# Side-chain swaps in a minibinder against a bacterial HD domain-containing protein

The starting design is a 68-residue minibinder that lays three helices against a mostly helical face of its target, a bacterial HD domain-containing protein. Every structure and every effect on binding described here is computed, not measured.

Target sequence: MTYEVYLEAARAASSTDPAHDILHVERVVQNARAILIQEGGREEIVLPAVILHELFSYPKGHPDSKRSGDMCALRAREVLESAGFPEKDMPLVLTCIRDHSFSKGVVPDTLEGRIVQDADRLDALGAIGIARTFATCVEMGTPFYQAGDPFCEHRTPDDKSYGIDHFYTKLLRLAEGMHTETARNMARERTDFMHGFLQQWRRELSI

Starting design: SATVLKLLQIAGKGLPQNEFFAALRRLFEEENPGVPEEDSDAEFEKWIHKMRDDFFEMMDEEFRELNQ

Folding the sequences together gives this model.
């Protein structure tokens, strides 16, 4: 099945933020396909949801940033309807989009919703996840690490203050929170890579 | 309500994100004339929250009806 009409809508709405751009969307689609192969679930729900999950993003620091998914679902409703998406399945696909983000903290009660969350969260990990972390760090104007304790061994991590801290507040823990076993295994592999990255960083600092 | 339907029409135009948000702001201004400029941003945010909540309340009612 081709989803080109949904991809066109995603491109038209595309953000310039690499954490939310069309390239992010395309990677999340590939994650979702990999999970669907092993876990089952309804591809005709999951793939439209992941294609359309970035139709809107509040600016960074906006009080409603956790509700970006709500606005995405509102926009997706019209794209899906104009493309003839089945009305009986509309509530399910929109709920998957509405509740997709990690920061919203919702645990989906459907397999499809869990696959959508897992697929999105995987893009925060691995080589791409490292690149995204430090792109955000530079945009915020924060240092890469704290000189006195770069790897948070004697302090509480604060990812609003240092790039490396984001690994300890969120990224190195995401695999534990994956809903599906397939996504957890994919996340473990990407997490192992990030541990190797941090070990090399430690060597370059001679600690 | 009629405002939610206008919101959905804007949502369906496939606009770039910045143009979408600007279109929502124009709809807010058309439906809420007389809001002082100093209050305009805060009132727009309240209006967006209300319209978003109304949309999902309507969708949730549709879910219940389909499951009967």
């Amino acid at each position: 099945m081709t989803y080109e009409v949904y991809l066109e809508a995603a491109r038209a709405a595309s953000s310039t933020d690499p954490a939310h751009d069309i390239l992010h969307v395309e990677r999340v689609v590939q994650n979702a396909r990999a999970i669907l192969i092993q876990e089952g679930g309804r591809e005709e729900i999951v793939l439209p949801a992941v294609i359309l999950h970035e139709l809107f993003s509040y600016p960074k620091g906006h009080p409603d940033s956790k509700r970006s998914g709500d606005m995405c679902a509102l926009r997706a409703r019209e794209v899906l309807e104009s493309a003839g998406f089945p009305e009986k399945d509309m509530p399910l696909v929109l709920t998957c989009i509405r509740d997709h983000s990690f920061s919203k903290g919702v645990v989906p009660d459907t397999l499809e919703g869990r696959i959508v969350q897992d697929a999105d969260r995987l893009d925060a990990l691995g080589a791409i996840g490292i690149a995204r972390t430090f792109a955000t760090c530079v945009e915020m104007g924060t240092p890469f690490y704290q000189a006195g304790d770069p790897f948070c061994e004697h302090r509480t991590p604060d990812d609003k203050s240092y790039g490396i801290d984001h690994f300890y507040t969120k990224l190195l823990r995401l695999a534990e929170g994956m809903h599906t076993e397939t996504a957890r295994n994919m996340a473990r592999e990407r997490t192992d890579f990030m541990h190797g990255f941090l070990q090399q960083w430690r060597r370059e600092l001679s600690i | 309500s009629a405002t939610v339907l206008k919101l959905l029409q804007i949502a369906g135009k496939g606009l770039p994100q910045n143009e979408f948000f600007a279109a929502l702001r124009r709809l807010f201004e058309e439906e809420n004339p007389g809001v002082p400029e100093e209050d305009s941003d805060a009132e727009f945010e309240k209006w967006i929250h209300k319209m978003r909540d109304d949309f999902f309340e309507m969708m949730d009612e549709e879910f219940r009806e389909l499951n009967q």

Binder helix 1 rests on target L74, R75 and E78. Helix 2 meets target M71 and the loop spanning target E54 to Y58, while helix 3 runs from target D64 across to target P91. Below, target residues are always labelled as such, and all others belong to the binder. Each round modifies the parent sequence, meaning the best design so far.

## Round 1: F to Q at position 20, D to Y at position 60

F20 in helix 2 lies against target F56, M71 and R75, while D60 in helix 3 makes no lasting contact. With Q20 and Y60, predicted affinity falls sharply, and no reliable pose emerges. Losing a ring from a largely hydrophobic patch is a plausible cause, though the two swaps are not separated.

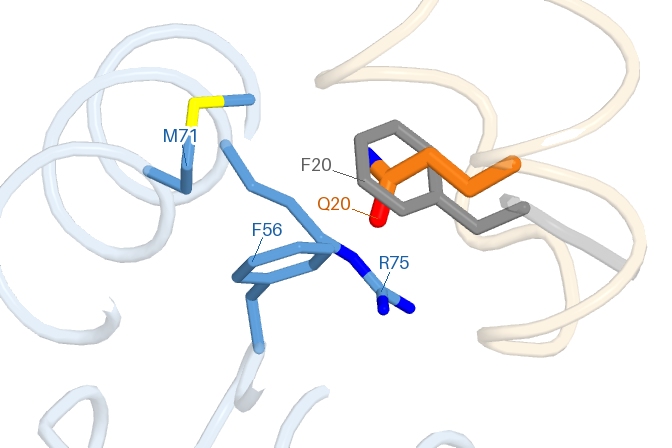
F to Q at position 20 beside target F56, M71 and R75, with the old side chain gray, the new one orange and target residues blue. In every panel, a dashed line is a polar contact in that particular model; the text goes by what most predictions agree on, which may be fewer bonds.

## Round 2: F to H at position 21, F to M at position 55

F21 in helix 2 touches target F56 and Y58, and F55 in helix 3 touches target L74 and R77. The variant with H21 and M55 is less likely to bind, by the model, and its placement is uncertain. Either polar histidine or flexible methionine may fit less well than a phenyl ring.

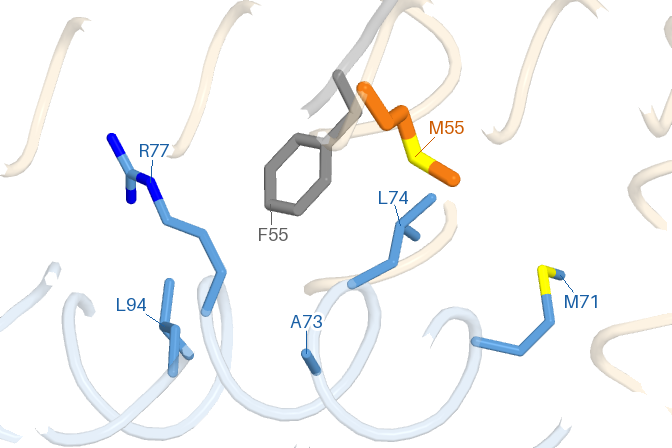
F to M at position 55, overlaid on the parent's pose, with target M71, A73, L74, R77 and L94.

## Round 3: F to K at position 56

Lysine replaces the helix 3 ring that sits against target D70, A73 and R98. Predicted affinity falls steeply. No dependable complex forms, probably because lysine gives up flat packing and brings a positive charge near target R98.

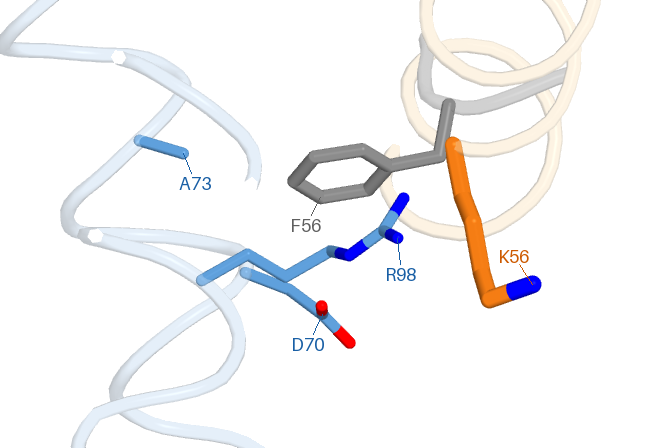
F to K at position 56, with target D70, A73 and R98.

## Round 4: F to I at position 20, E to I at position 45

Isoleucine replaces both F20, which covers target F56, M71 and R75, and E45 in helix 3, which lies near the like-charged target D64. By the model, this variant is far less likely to bind, and it has no settled pose. If position 20 is responsible, hydrophobicity alone cannot stand in for the ring's size and shape.

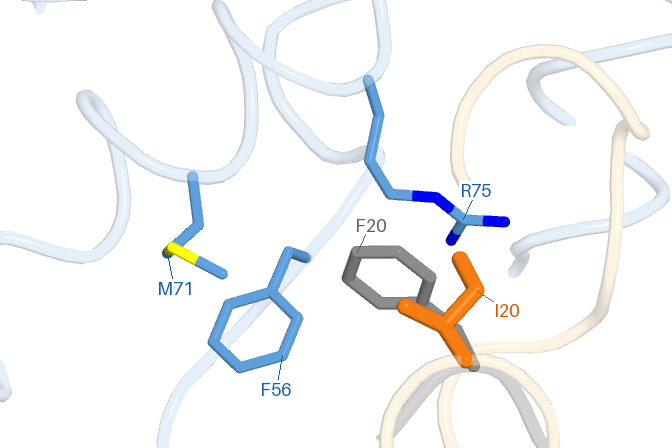
F to I at position 20, overlaid on the parent's pose, with target F56, M71 and R75.

## Round 5: F to Y at position 21, F to H at position 56

F21, against target F56 and Y58, becomes tyrosine, and binder F56, against target D70, A73 and R98, becomes histidine. Predicted affinity is about unchanged, so the parent sequence stays.

Y21 keeps both aromatic neighbours. H56 touches target D70 and R98 and hydrogen-bonds to the former's backbone, while F55 picks up target A73. Both sites appear to tolerate a more polar ring, although opposing effects could be cancelling.

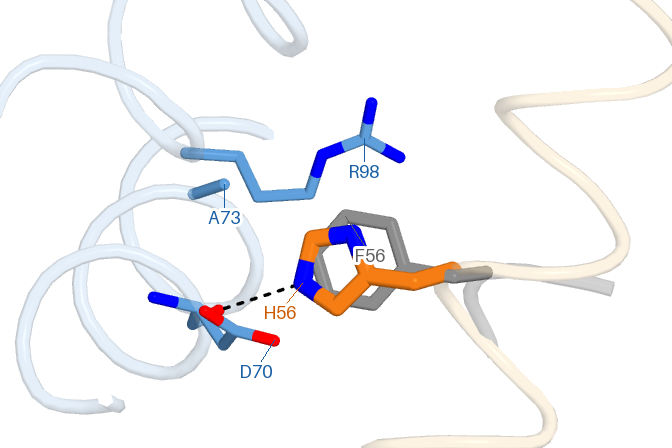
F to H at position 56, with target D70, A73 and R98.

## Round 6: F to A at position 20, F to Y at position 56

Alanine removes the ring lying on target F56, M71 and R75, and tyrosine adds a hydroxyl to the ring beside target D70, A73 and R98. Predicted affinity falls a long way, leaving no trustworthy pose. A cavity at position 20 would fit the earlier losses there, but crowding by Y56 cannot be excluded.

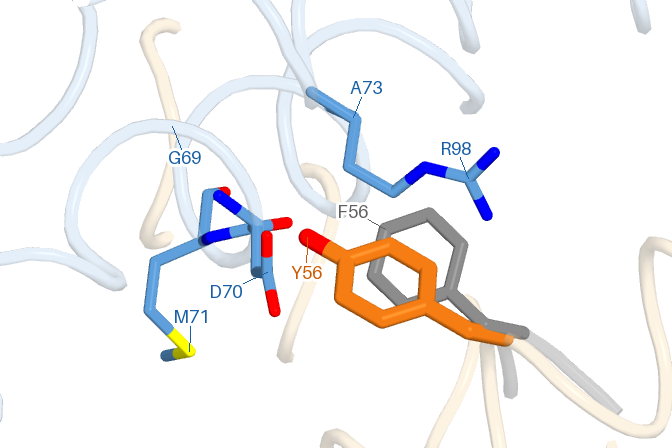
F to Y at position 56, overlaid on the parent's pose, with target G69, D70, M71, A73 and R98.

## Round 7: A to H at position 11

A11 in helix 1 tucks against target L74 and R75. With histidine there, the design is less likely to bind, by the model, and cannot be placed with confidence. The gap between the helices probably suits a methyl group better than a ring.

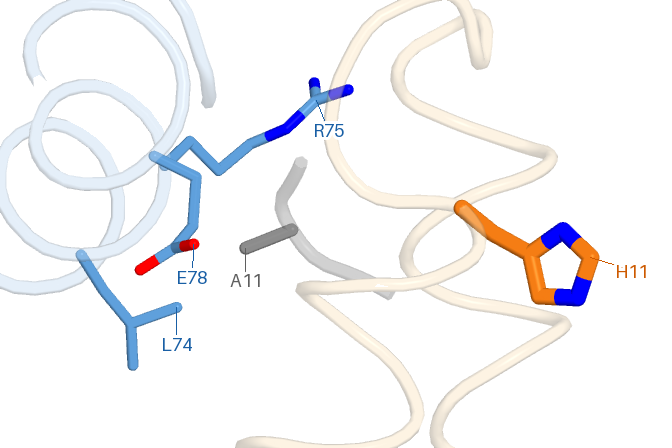
A to H at position 11, overlaid on the parent's pose, with target L74, R75 and E78.

## Round 8: L to V at position 15, F to L at position 55

The backbone of loop residue L15 hydrogen-bonds to target R75, and F55 leans on target L74 and R77. With V15 and L55, predicted affinity falls and the pose becomes uncertain. Beta-branched valine may distort the loop, or leucine may cover less surface than the ring does.

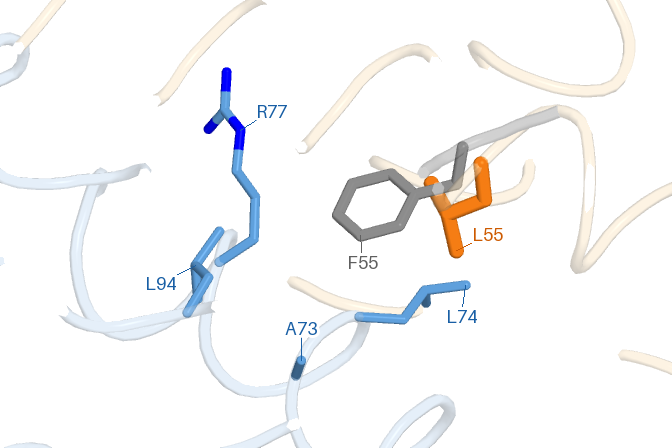
F to L at position 55, overlaid on the parent's pose, with target A73, L74, R77 and L94.

## Round 9: F to Y at position 21, E to S at position 45

Tyrosine replaces F21 beside target F56 and Y58, and serine replaces E45 near the acidic target D64. Predicted affinity rises, and this variant becomes the parent sequence.

Y21 retains the aromatic packing and S45 hydrogen-bonds to target D64, although R52 loses its hydrogen bond to target Y58. Trading charge repulsion for a hydrogen bond is a reasonable explanation, but neither swap is tested alone. Round 4 also removes the charge, so that relief evidently does not offset replacing F20.

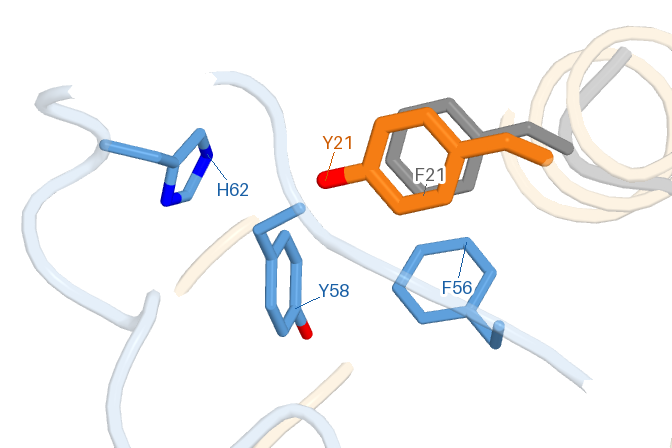
F to Y at position 21, with target F56, Y58 and H62.

## Round 10: R to L at position 52

R52 in helix 3 forms a salt bridge with target D70 but also lies against the positive target R67. With leucine in its place, the design is far more likely to bind, by the model, and is carried forward.

L52 nestles among target R67, D70, M71 and L74. Y21 and L24 now reach target M71, and H49 rests on target R67. Relieved repulsion and tighter hydrophobic packing apparently outweigh the lost salt bridge.

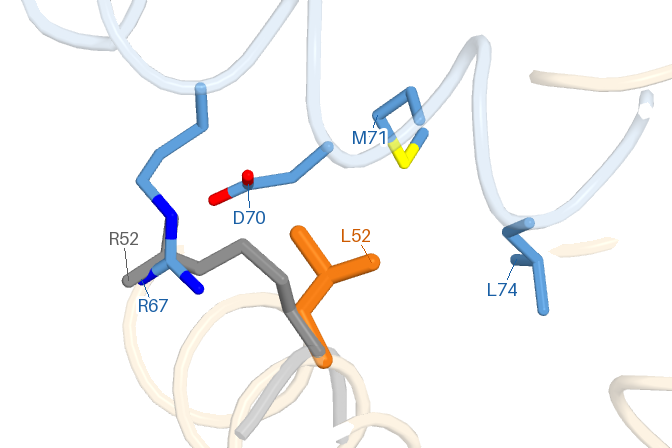
R to L at position 52, with target R67, D70, M71 and L74.

## Round 11: A to Q at position 11, Q to W at position 17

A11 touches target L74 and R75, while Q17 in helix 2 hydrogen-bonds to the backbone of target A13, E54 and S57. With Q11 and W17, predicted affinity falls.

Q11 meets target E78 instead, and W17 lies on target S15, F56 and S57 without those hydrogen bonds. F20 and Y21 both lose target M71, suggesting that added bulk at either site shifts the binder.

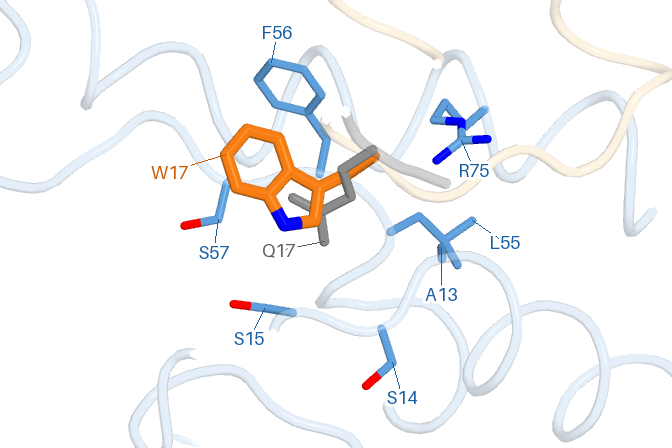
Q to W at position 17, with target A13, S14, S15, L55, F56, S57 and R75.

## Round 12: L to A at position 7, F to W at position 56

L7 in helix 1 contacts target L74, and binder F56 contacts target D70, A73 and R98. By the model, the variant with A7 and W56 is more likely to bind, and it becomes the parent sequence.

A7 only grazes target L74, which L8 and M51 now reach in place of L52. W56 hydrogen-bonds to target D70 and presses on target A73, L94 and R98. The smaller residue may let the helices settle, or the larger ring may add grip, and this round cannot tell which.

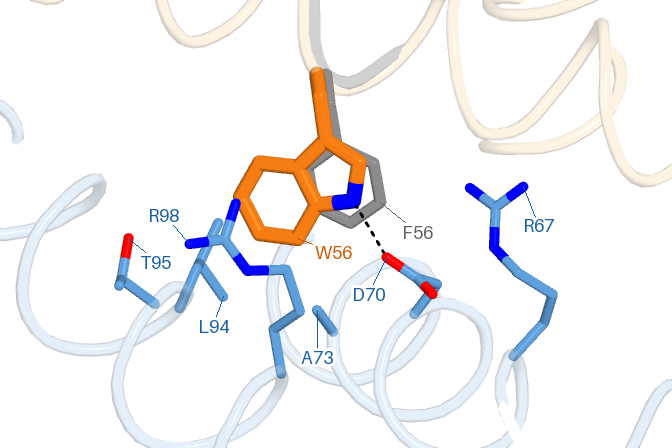
F to W at position 56, with target R67, D70, A73, L94, T95 and R98.

## Round 13: F to Q at position 20, L to I at position 24

F20 spans target F56, M71 and R75, and L24, one turn along helix 2, also touches target M71. Predicted affinity falls with Q20 and I24. Q20 keeps only target R75, I24 has no stable partner, and I48 also loses target M71. The likely cost is weaker hydrophobic cover over that methionine.

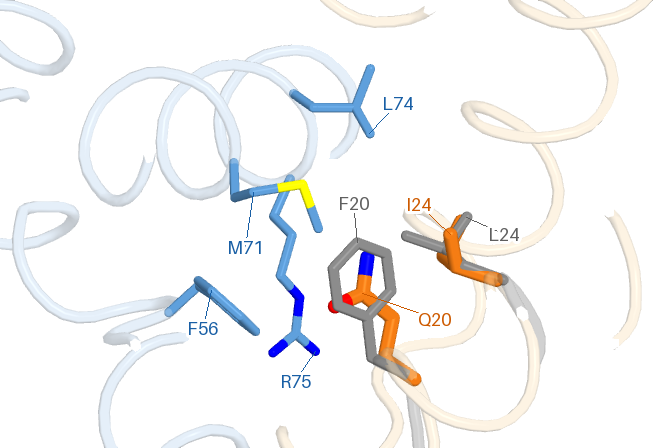
F to Q at position 20 and L to I at position 24, with target F56, M71, L74 and R75.

## Round 14: W to F at position 56

Phenylalanine returns in place of W56, which hydrogen-bonds to target D70 and touches target A73, L94 and R98. Predicted affinity holds about level, and the parent sequence keeps W56.

The smaller ring sits on target D70, A73 and R98, and L52 regains target L74. Tryptophan's hydrogen bond thus seems to add little, which points to A7 as the main source of the gain in round 12.

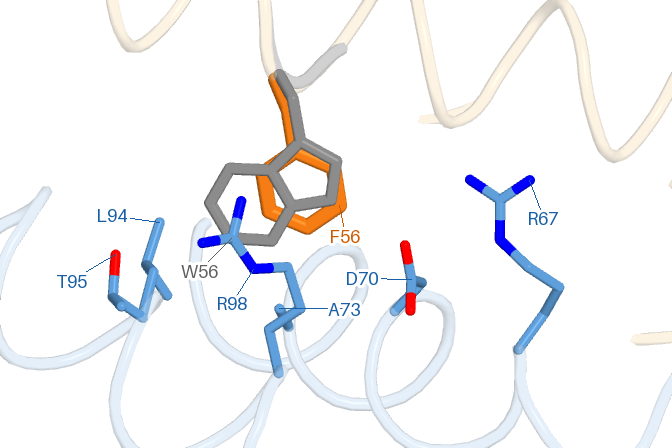
W to F at position 56, with target R67, D70, A73, L94, T95 and R98.

## Round 15: Q to R at position 17

Arginine replaces the glutamine that bonds to the backbone of target A13, E54 and S57. The variant is about as likely to bind, by the model, and is not kept. R17 still hydrogen-bonds to target A13 and E54 and adds a salt bridge with target D21, perhaps just balancing the lost bond to target S57.

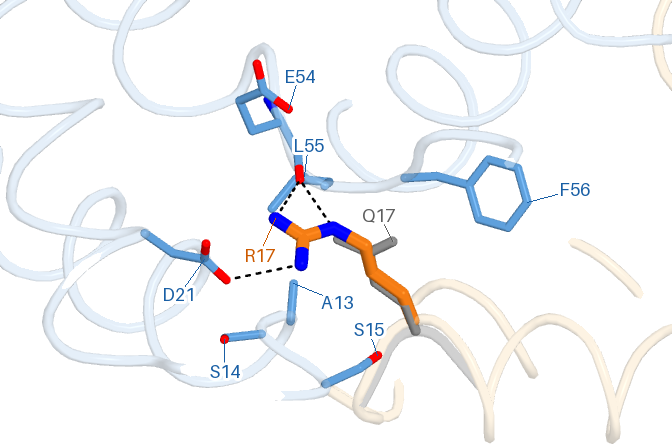
Q to R at position 17, with target A13, S14, S15, D21, E54, L55 and F56.

## Round 16: A to R at position 11

Arginine replaces the alanine facing target L74 and R75, and predicted affinity falls. R11 only brushes target R75 and E78. The G12 backbone gains hydrogen bonds to both, but L8 loses target E78 and F20 loses target M71. As with histidine and glutamine, a larger side chain here seems to disturb a close fit.

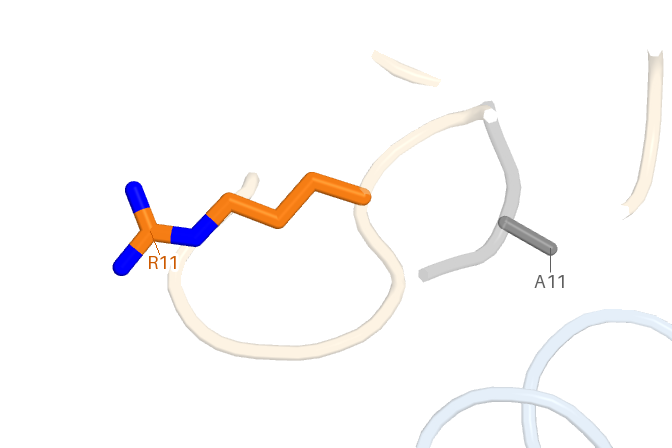
A to R at position 11, with the parent binder overlaid on the new pose and no target residue near enough to draw.

## Round 17: W to F at position 56, E to Q at position 62

W56 hydrogen-bonds to target D70, and E62, further along helix 3, forms a salt bridge with target R77. With F56 and Q62 in the binder, predicted affinity is essentially unchanged, and the parent sequence stands. The phenyl ring again meets target D70, A73 and R98, while Q62 hydrogen-bonds to target E87, which may compensate for the salt bridge.

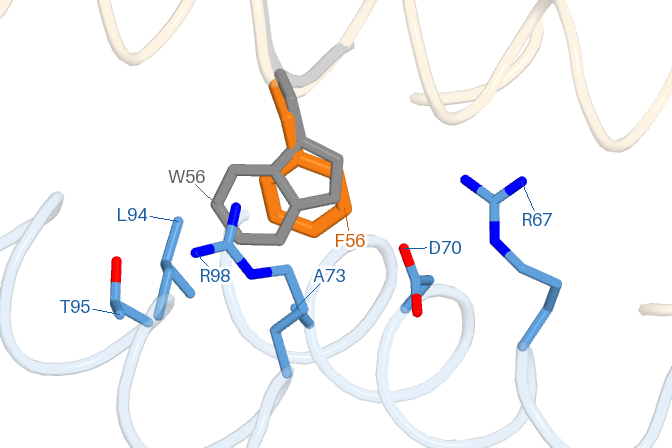
W to F at position 56, beside target R67, D70, A73, L94, T95 and R98.

## The final design

The best design comes from round 12, and its predicted affinity is far above that of the start, with a confidently modelled interface. It carries L to A at position 7, F to Y at position 21, E to S at position 45, R to L at position 52 and F to W at position 56.

Final sequence: SATVLKALQIAGKGLPQNEFYAALRRLFEEENPGVPEEDSDAEFSKWIHKMLDDFWEMMDEEFRELNQ

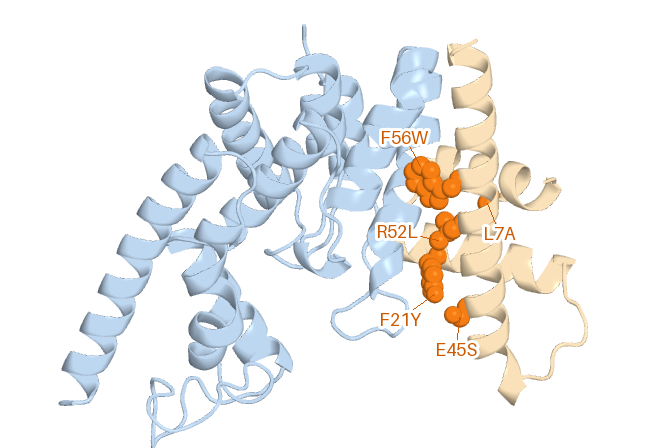
The final complex, with the target pale blue, the binder pale orange and side chains that differ from the start as orange spheres.

## What this target wants from a binder

The predictions favor hydrophobic cover over target M71 and L74. The clearest evidence is at position 52, where leucine does much better than arginine beside target R67. Phenylalanine appears preferred at positions 20 and 55, since every variant replacing it fares worse, though always alongside a second swap. Position 21 takes phenylalanine or tyrosine against the target's aromatic loop. Position 56 suits phenylalanine or tryptophan about equally, and possibly histidine, but not lysine.

Along helix 1, the predictions favor small side chains, with alanine at position 11 and probably at position 7. Position 17 suits glutamine or arginine, both able to hydrogen-bond to the target backbone. Serine at position 45 plausibly complements target D64, while the charge at position 62 seems dispensable. The features to avoid, by the model, are bulk at position 11, loss of the central aromatic rings, and charges facing like charges on the target.